# Shaping a nanobody against a deazaflavin-dependent oxidoreductase

A tyrosine in a target loop is the landmark of this site, meeting both CDR1 and CDR2 of the starting nanobody. The target is a deazaflavin-dependent oxidoreductase of the nitroreductase family, from Actinomycetota. All structures and outcomes here are computed predictions, untested by experiment.

Target sequence: MPPDAPQANSPFWWIWERATTVHSAAYKLSNGRVGGKAYGVPVVLVDSVGRKSGKRRTHPLLCDEQGENIVIVASKGGVDKHPAWYHNLKASPETKINWRGENRRVRARETEGAERQRLWDRMAEVYPTYNQYQSRTERQIPVIVLEPAA

Starting nanobody: QVQLQESGGGLVAAGGSLRLSCAASGNSIRFYVMGWYRQAPGKERELVASILDERLIYYADSVKGRFTISRDNAKNTVYLAMASLKPEDTAVYYCAALKLPGEINLRPKPSDIDYWGQGTQVTVSS

Predicted starting complex, target first:
Amino acid sequence: MPPDAPQANSPFWWIWERATTVHSAAYKLSNGRVGGKAYGVPVVLVDSVGRKSGKRRTHPLLCDEQGENIVIVASKGGVDKHPAWYHNLKASPETKINWRGENRRVRARETEGAERQRLWDRMAEVYPTYNQYQSRTERQIPVIVLEPAA
Amino acid sequence: QVQLQESGGGLVAAGGSLRLSCAASGNSIRFYVMGWYRQAPGKERELVASILDERLIYYADSVKGRFTISRDNAKNTVYLAMASLKPEDTAVYYCAALKLPGEINLRPKPSDIDYWGQGTQVTVSS
């Protein structure tokens, strides 16, 4: 059971080396012990399905846990475009996530108005850099709730 | 708001070693994905290694087992230890910093990088 990164010469290093070309593999292999937080902010793995390709991709995203819900922000660092995963998730809102080693099925819902603002304020409290990103763009950065499904 | 300065480049014989340093100023690198890129003449700038913390590290296939990236947040410095150098490693090496946008990415494209260093030349002779 490799909860931490293995030693360079161990049998797990070969697997680890290949897996850590993607943050998601390190997260899953360690049940969220590796990559489950980025500087105090929780991380969730969210799957999206490419609109044209049909290819499933896993995205490690900063998030906030709100009861049974997980909140994510479609930030691209202040760029005037939404991330590609946002568009893919809107097209296929029922998807899978991995939360600290547990696979869950969820439905993504984009928030608006007062709900969006409350969740944004919470995310910016936890990761204040989001306010800097918002100040650099005219687009309103989307705030998405991942709700349990089935 | 982050300024990056590389050092440690130079001329070295094939099979030799070099250690590059990237000193950061203006802000702490603690909250950044730090990386090393290289650009050989006539080629595109390519990612060599990146590091979020000691346990989340990426290496390009061409340098695995020969190069080691590390960071010292107390000294606000990132390192690239290069061993078993080959003439193909000849390039300008750039330090890079990426602030987390919301998605964590250990393989950022050059266009994703927030701050670049000035570069340091590494030349490996046969």

Numbering runs sequentially along each chain, without an antibody scheme. The landmark is target Tyr39, touched by binder Arg30, Phe31, Leu52 and Leu100. The starting design is the first running best.

## 1. R107E

Predicted binding to the target under R107E is improved. In CDR3, Arg107 has no lasting contact, whereas glutamate grazes target Thr21 and Val22. The pose shifts, and binder Ile104 stops packing against target Pro60. Such light contact does not readily explain the gain. The mutation is carried forward.

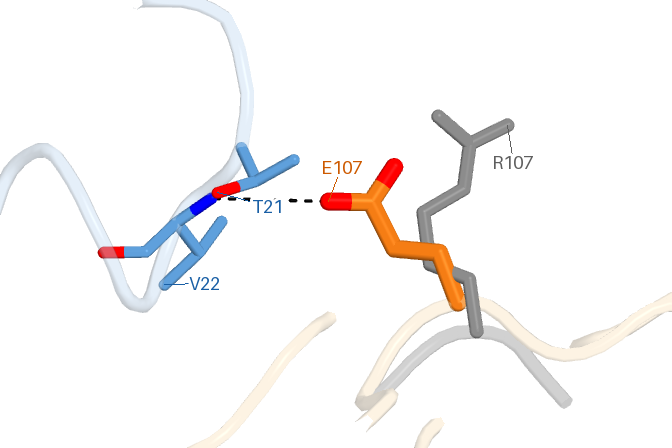
R107E near target Thr21 and Val22, with the old side chain gray, the new one orange and target residues blue. In every panel, a dashed line is a polar contact in that particular model; a bond that most other predictions lack is treated as absent in the text.

## 2. K99P

Modelling K99P suggests poorer binding to the target. Lysine and proline at this CDR3 position both just brush target Tyr133. Binder Asn73 gains a hydrogen bond to target Tyr39, but binder Pro101 loses its backbone bond to target Ser75. Another proline so close to Pro101 may overconstrain the loop. Lys99 stays.

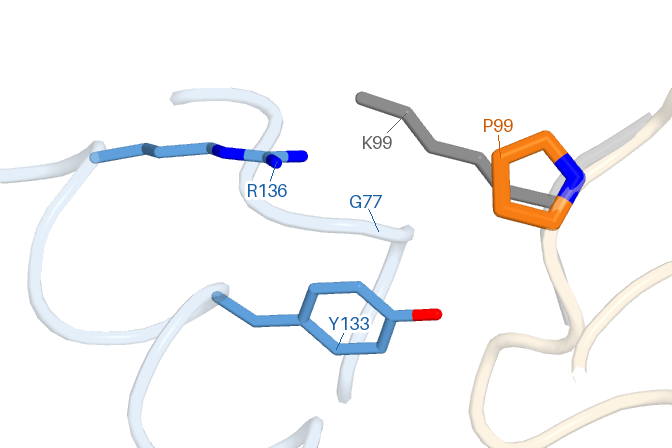
K99P with target Gly77, Tyr133 and Arg136.

## 3. P101A

Consider P101A, which is predicted to help binding. In CDR3, Pro101 rests against target Lys76 and hydrogen-bonds through its backbone to Ser75. Alanine lies against target Ser75, Lys76 and Tyr133, and its backbone bonds to Tyr130. Binder Lys99 also reaches target Gly77. Replacing proline frees a backbone NH and relaxes the chain, which may let the loop settle better. The mutation is kept.

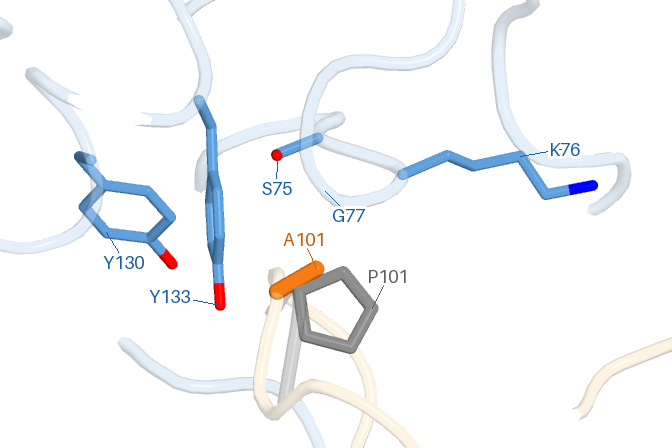
P101A among target Ser75, Lys76, Gly77, Tyr130 and Tyr133.

## 4. K99P with Ala101 present

With K99P on this background, computed binding stays about where it was. Lys99 touches target Gly77 and Tyr133 and hydrogen-bonds to the Gly77 backbone, while proline only skims Tyr133. The loop may accept this proline more easily now that position 101 is alanine. The running best is unchanged.

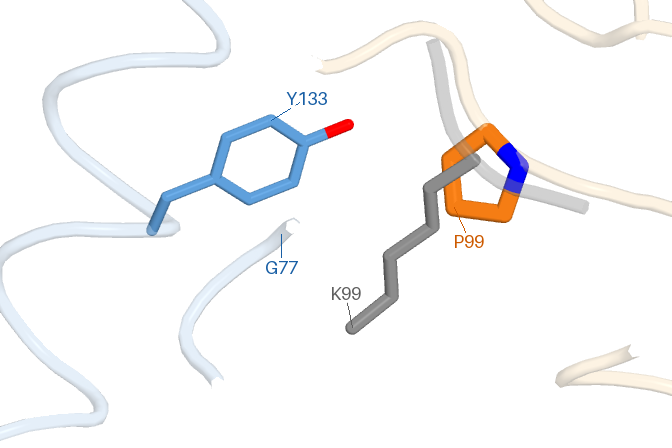
K99P beside target Gly77 and Tyr133.

## 5. L100I

Predicted affinity after L100I stands roughly level with that of the running best. Both isomers at this CDR3 position contact target Tyr39 and make backbone hydrogen bonds to Tyr127 and Tyr133. Isoleucine adds target Leu62, but binder Ile104 loses target Val43, and the backbone bond of binder Ala101 moves from target Tyr130 to Ser75. The exchanges appear to balance, and Leu100 stays.

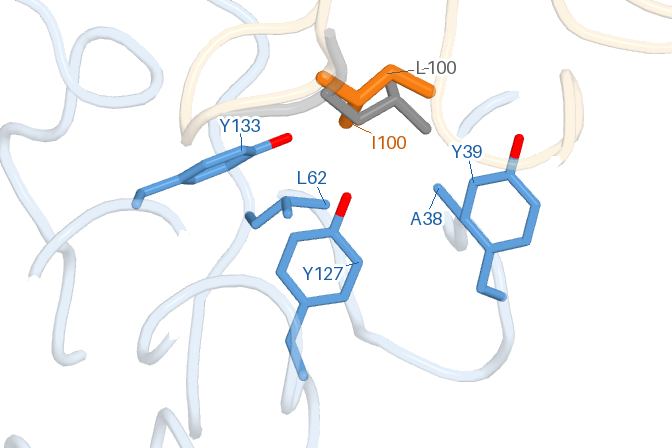
L100I with target Tyr39, Leu62, Tyr127 and Tyr133.

## 6. L100N

Modelled binding under L100N is impaired. Asparagine keeps leucine's backbone bonds and its contact with target Tyr39, even adding a hydrogen bond there. Among other rearrangements, binder Arg30 leaves that tyrosine and binder Leu56 leaves target Val34 and Gly35. Since isoleucine is tolerated, the position probably prefers a hydrophobic side chain: a new hydrogen bond may not repay stripping water from an amide. The mutant is set aside.

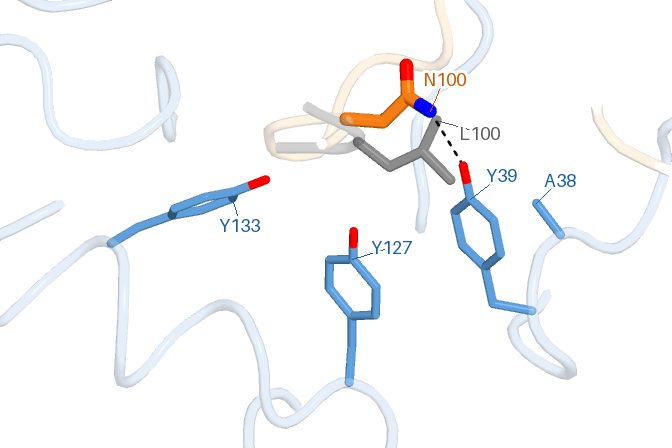
L100N with target Ala38, Tyr39, Tyr127 and Tyr133.

## 7. E103Y

Modelling E103Y suggests far poorer binding. Glu103 in CDR3 hydrogen-bonds to target His59 and nestles against His59, Leu61 and Trp85. The mutant cannot be placed reliably, so its contacts are unknown. A bulky ring plausibly fits badly where a carboxylate pairs with histidine. Glu103 is retained.

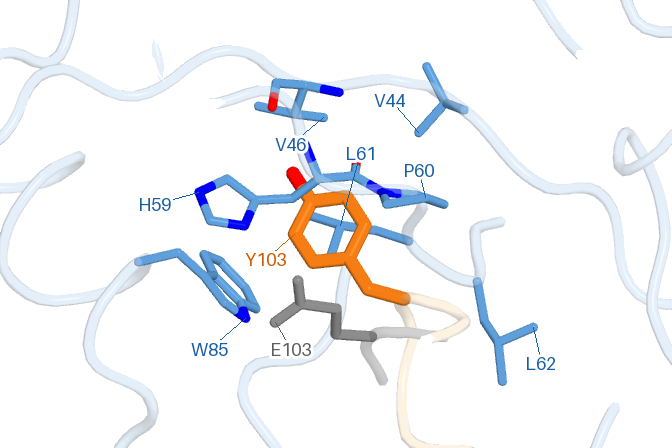
E103Y laid onto the earlier design's pose, near target His59, Leu61 and Trp85.

## 8. R30S/K99P

Take the pair R30S/K99P, which is expected to help binding. In CDR1, serine touches target Tyr39 as arginine did, while in CDR3 proline gives up lysine's hold on target Gly77. Binder Phe31 and Leu52 gain packing against Tyr39, and binder Leu100 trades that ring for target Tyr127. Binder Ala101 loses target Tyr133, and binder Glu107 loses a hydrogen bond to target Val22.

A smaller residue at position 30 may let its neighbors close around the tyrosine. K99P alone is about neutral on this background, but R30S is not tried alone, so the gain could belong to serine or to the combination. Both mutations are carried forward.

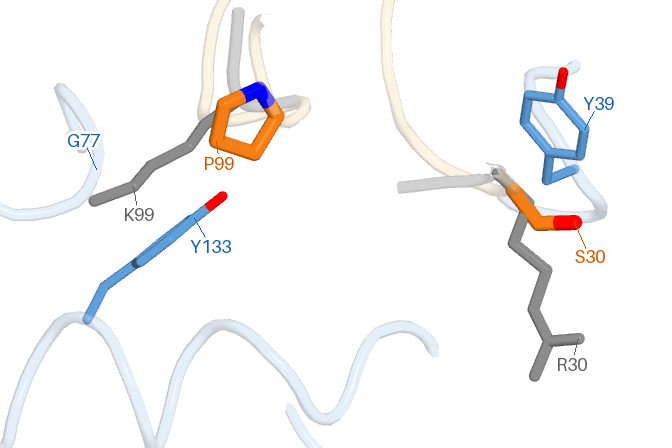
R30S/K99P with target Tyr39, Gly77 and Tyr133.

## 9. L52D

With L52D, predicted binding goes down sharply. Leu52 in CDR2 leans on target Tyr39 and hydrogen-bonds to it through the backbone. Aspartate yields no trustworthy pose, probably because a short, charged side chain is a poor substitute for hydrocarbon against an aromatic ring. Leu52 stays.

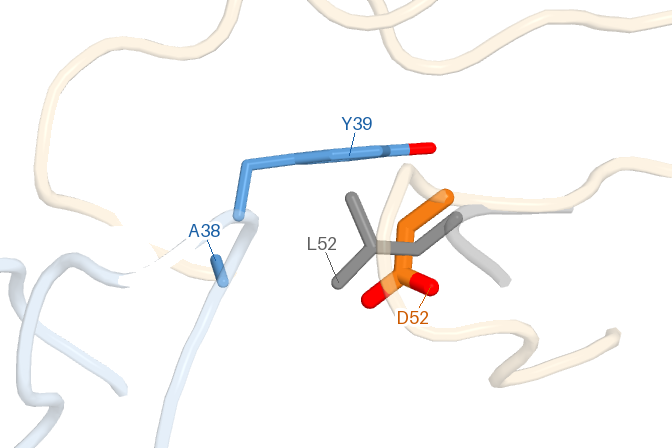
L52D laid onto the earlier design's pose, beside target Ala38 and Tyr39.

## 10. F31W/L52R

Computed affinity after F31W/L52R stands far below that of the running best. Phe31 in CDR1 contacts target Tyr39 and Tyr127, and Leu52 shares Tyr39 with it. The mutant's placement is uncertain. Added bulk or charge could disrupt this cluster, but neither mutation can be blamed separately. Both are dropped.

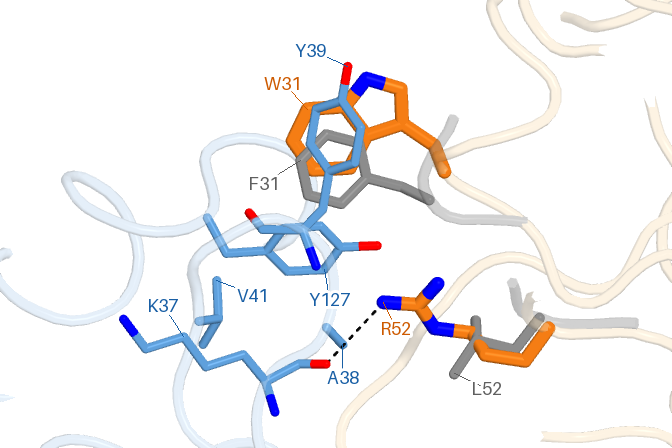
F31W/L52R around target Tyr39, Val41 and Tyr127.

## 11. L106A

Predicted binding under L106A is severely impaired. Leu106 in CDR3 only grazes target Val22 and His23, yet alanine leaves no dependable pose. The contacts do not explain so large a loss; leucine may support the shape of the loop itself. It is retained.

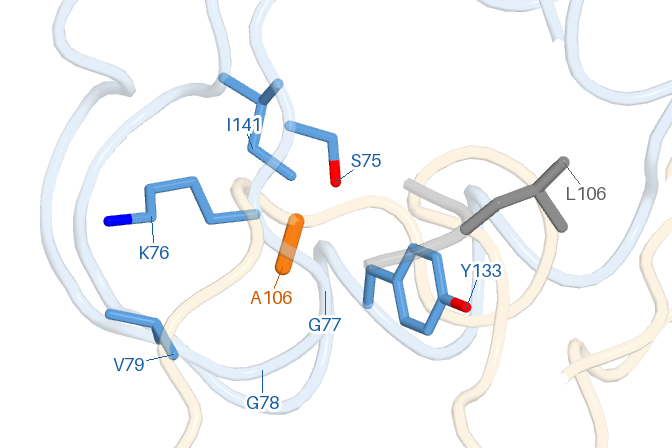
L106A laid onto the earlier design's pose, with target Ser75 to Val79, Tyr133 and Ile141.

## 12. L52W/G102L

Modelling L52W/G102L suggests much poorer binding. Leu52 sits against target Tyr39, while Gly102 in CDR3 hydrogen-bonds, backbone to backbone, with target Leu62 and Ser75. No convincing complex emerges for the mutant. Either enlargement could crowd the interface, and neither is kept.

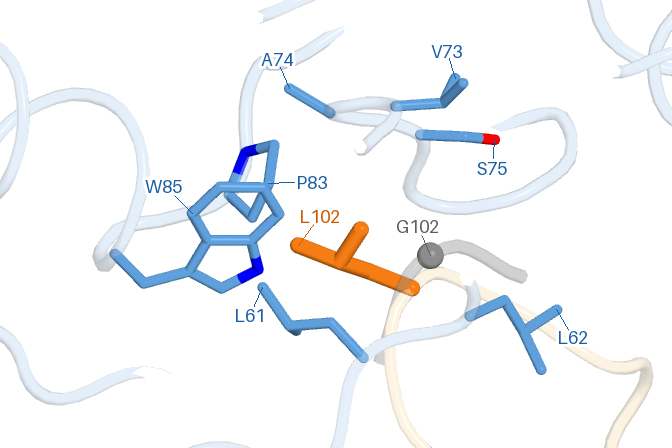
G102L laid onto the earlier design's pose, among target Leu62, Val73, Ser75 and Trp85.

## 13. G102N

Now consider G102N, which is predicted to hurt binding greatly. Asparagine keeps glycine's backbone bond to target Leu62, presses against Leu62, Val73 and Ser75, and adds hydrogen bonds to Val73 and Tyr130. However, the backbone bond to Ser75 disappears, binder Phe31 and Leu100 lose their packing with target Tyr127, and binder Ala101 leaves target Lys76. A side chain here seems to unseat its neighbors despite making contacts of its own. Gly102 stays.

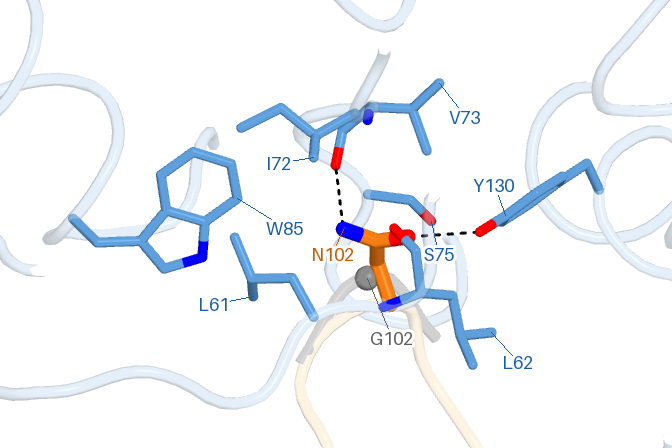
G102N among target Leu62, Val73, Ser75 and Tyr130.

## 14. L56F

With L56F, modelled binding falls steeply. Leu56 in CDR2 fits against target His23, Val34 and Gly35, and phenylalanine exchanges Val34 for Ala38. The pose shifts: CDR3 gains some packing, but binder Ser30 and Arg71 lose target Tyr39, and binder Arg55 loses target Val34. The rigid ring is probably the wrong shape for this patch. Leu56 is retained.

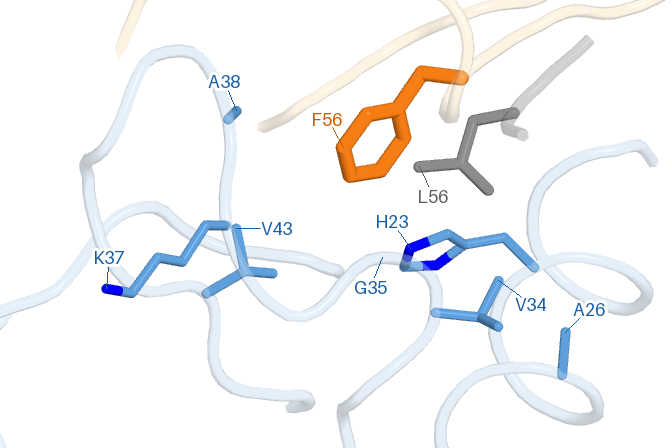
L56F with target His23, Val34, Gly35 and Ala38.

## 15. R55P

Expected affinity after R55P stands below that of the running best. Arg55 in CDR2 hydrogen-bonds to the backbone of target Arg33 and touches Val34, whereas proline keeps only the Val34 contact. Binder Leu56 also loses target Val34, and binder Ser30 loses target Tyr39. The missing bond or a stiffer loop may be responsible. The mutant is set aside.

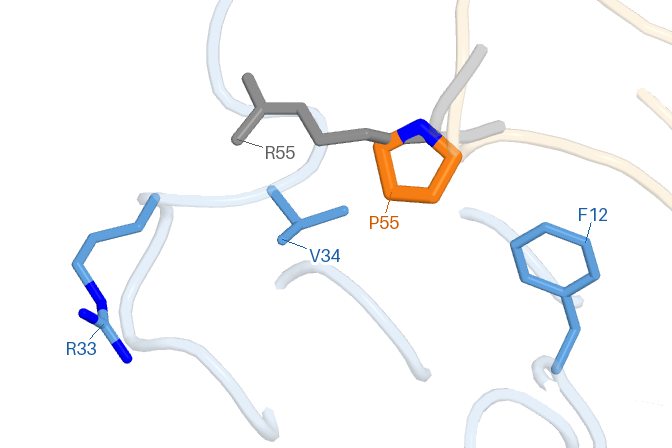
R55P near target Phe12, Arg33 and Val34.

## The final design

The overall best is R30S/K99P/P101A/R107E. It is predicted to bind far better than the starting nanobody, and its interface is modelled with confidence.

Final sequence: QVQLQESGGGLVAAGGSLRLSCAASGNSISFYVMGWYRQAPGKERELVASILDERLIYYADSVKGRFTISRDNAKNTVYLAMASLKPEDTAVYYCAALPLAGEINLEPKPSDIDYWGQGTQVTVSS

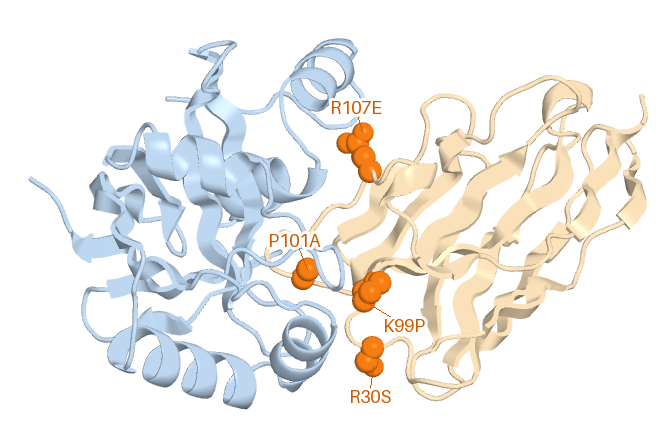
The final complex, with the target pale blue, the binder pale orange and side chains that differ from the start as orange spheres.

## What this target wants from a binder

The predictions favor hydrophobic packing around target Tyr39 and Tyr127, supplied by binder Phe31, Leu52 and Leu100, with isoleucine also tolerated at 100. Binder Ser30 and framework Arg71 complete the contacts with Tyr39.

They also favor a CDR3 held closely through its backbone. Binder position 101 does better as alanine than as proline, and 102 as glycine, bonded to target Leu62 and Ser75. Binder Glu103 pairs with target His59, and Ile104 bonds to the backbone of target Pro60. Leucine at 106 and glutamate at 107 are preferred despite little direct contact. In CDR2, Arg55 and Leu56 suit the patch around target Val34.

The predictions argue against aspartate at binder position 52, asparagine at 100 or 102, aromatic rings at 56 or 103, proline at 55 and alanine at 106. Proline at 99 depends on context: it is unfavorable alongside Pro101 and acceptable alongside Ala101.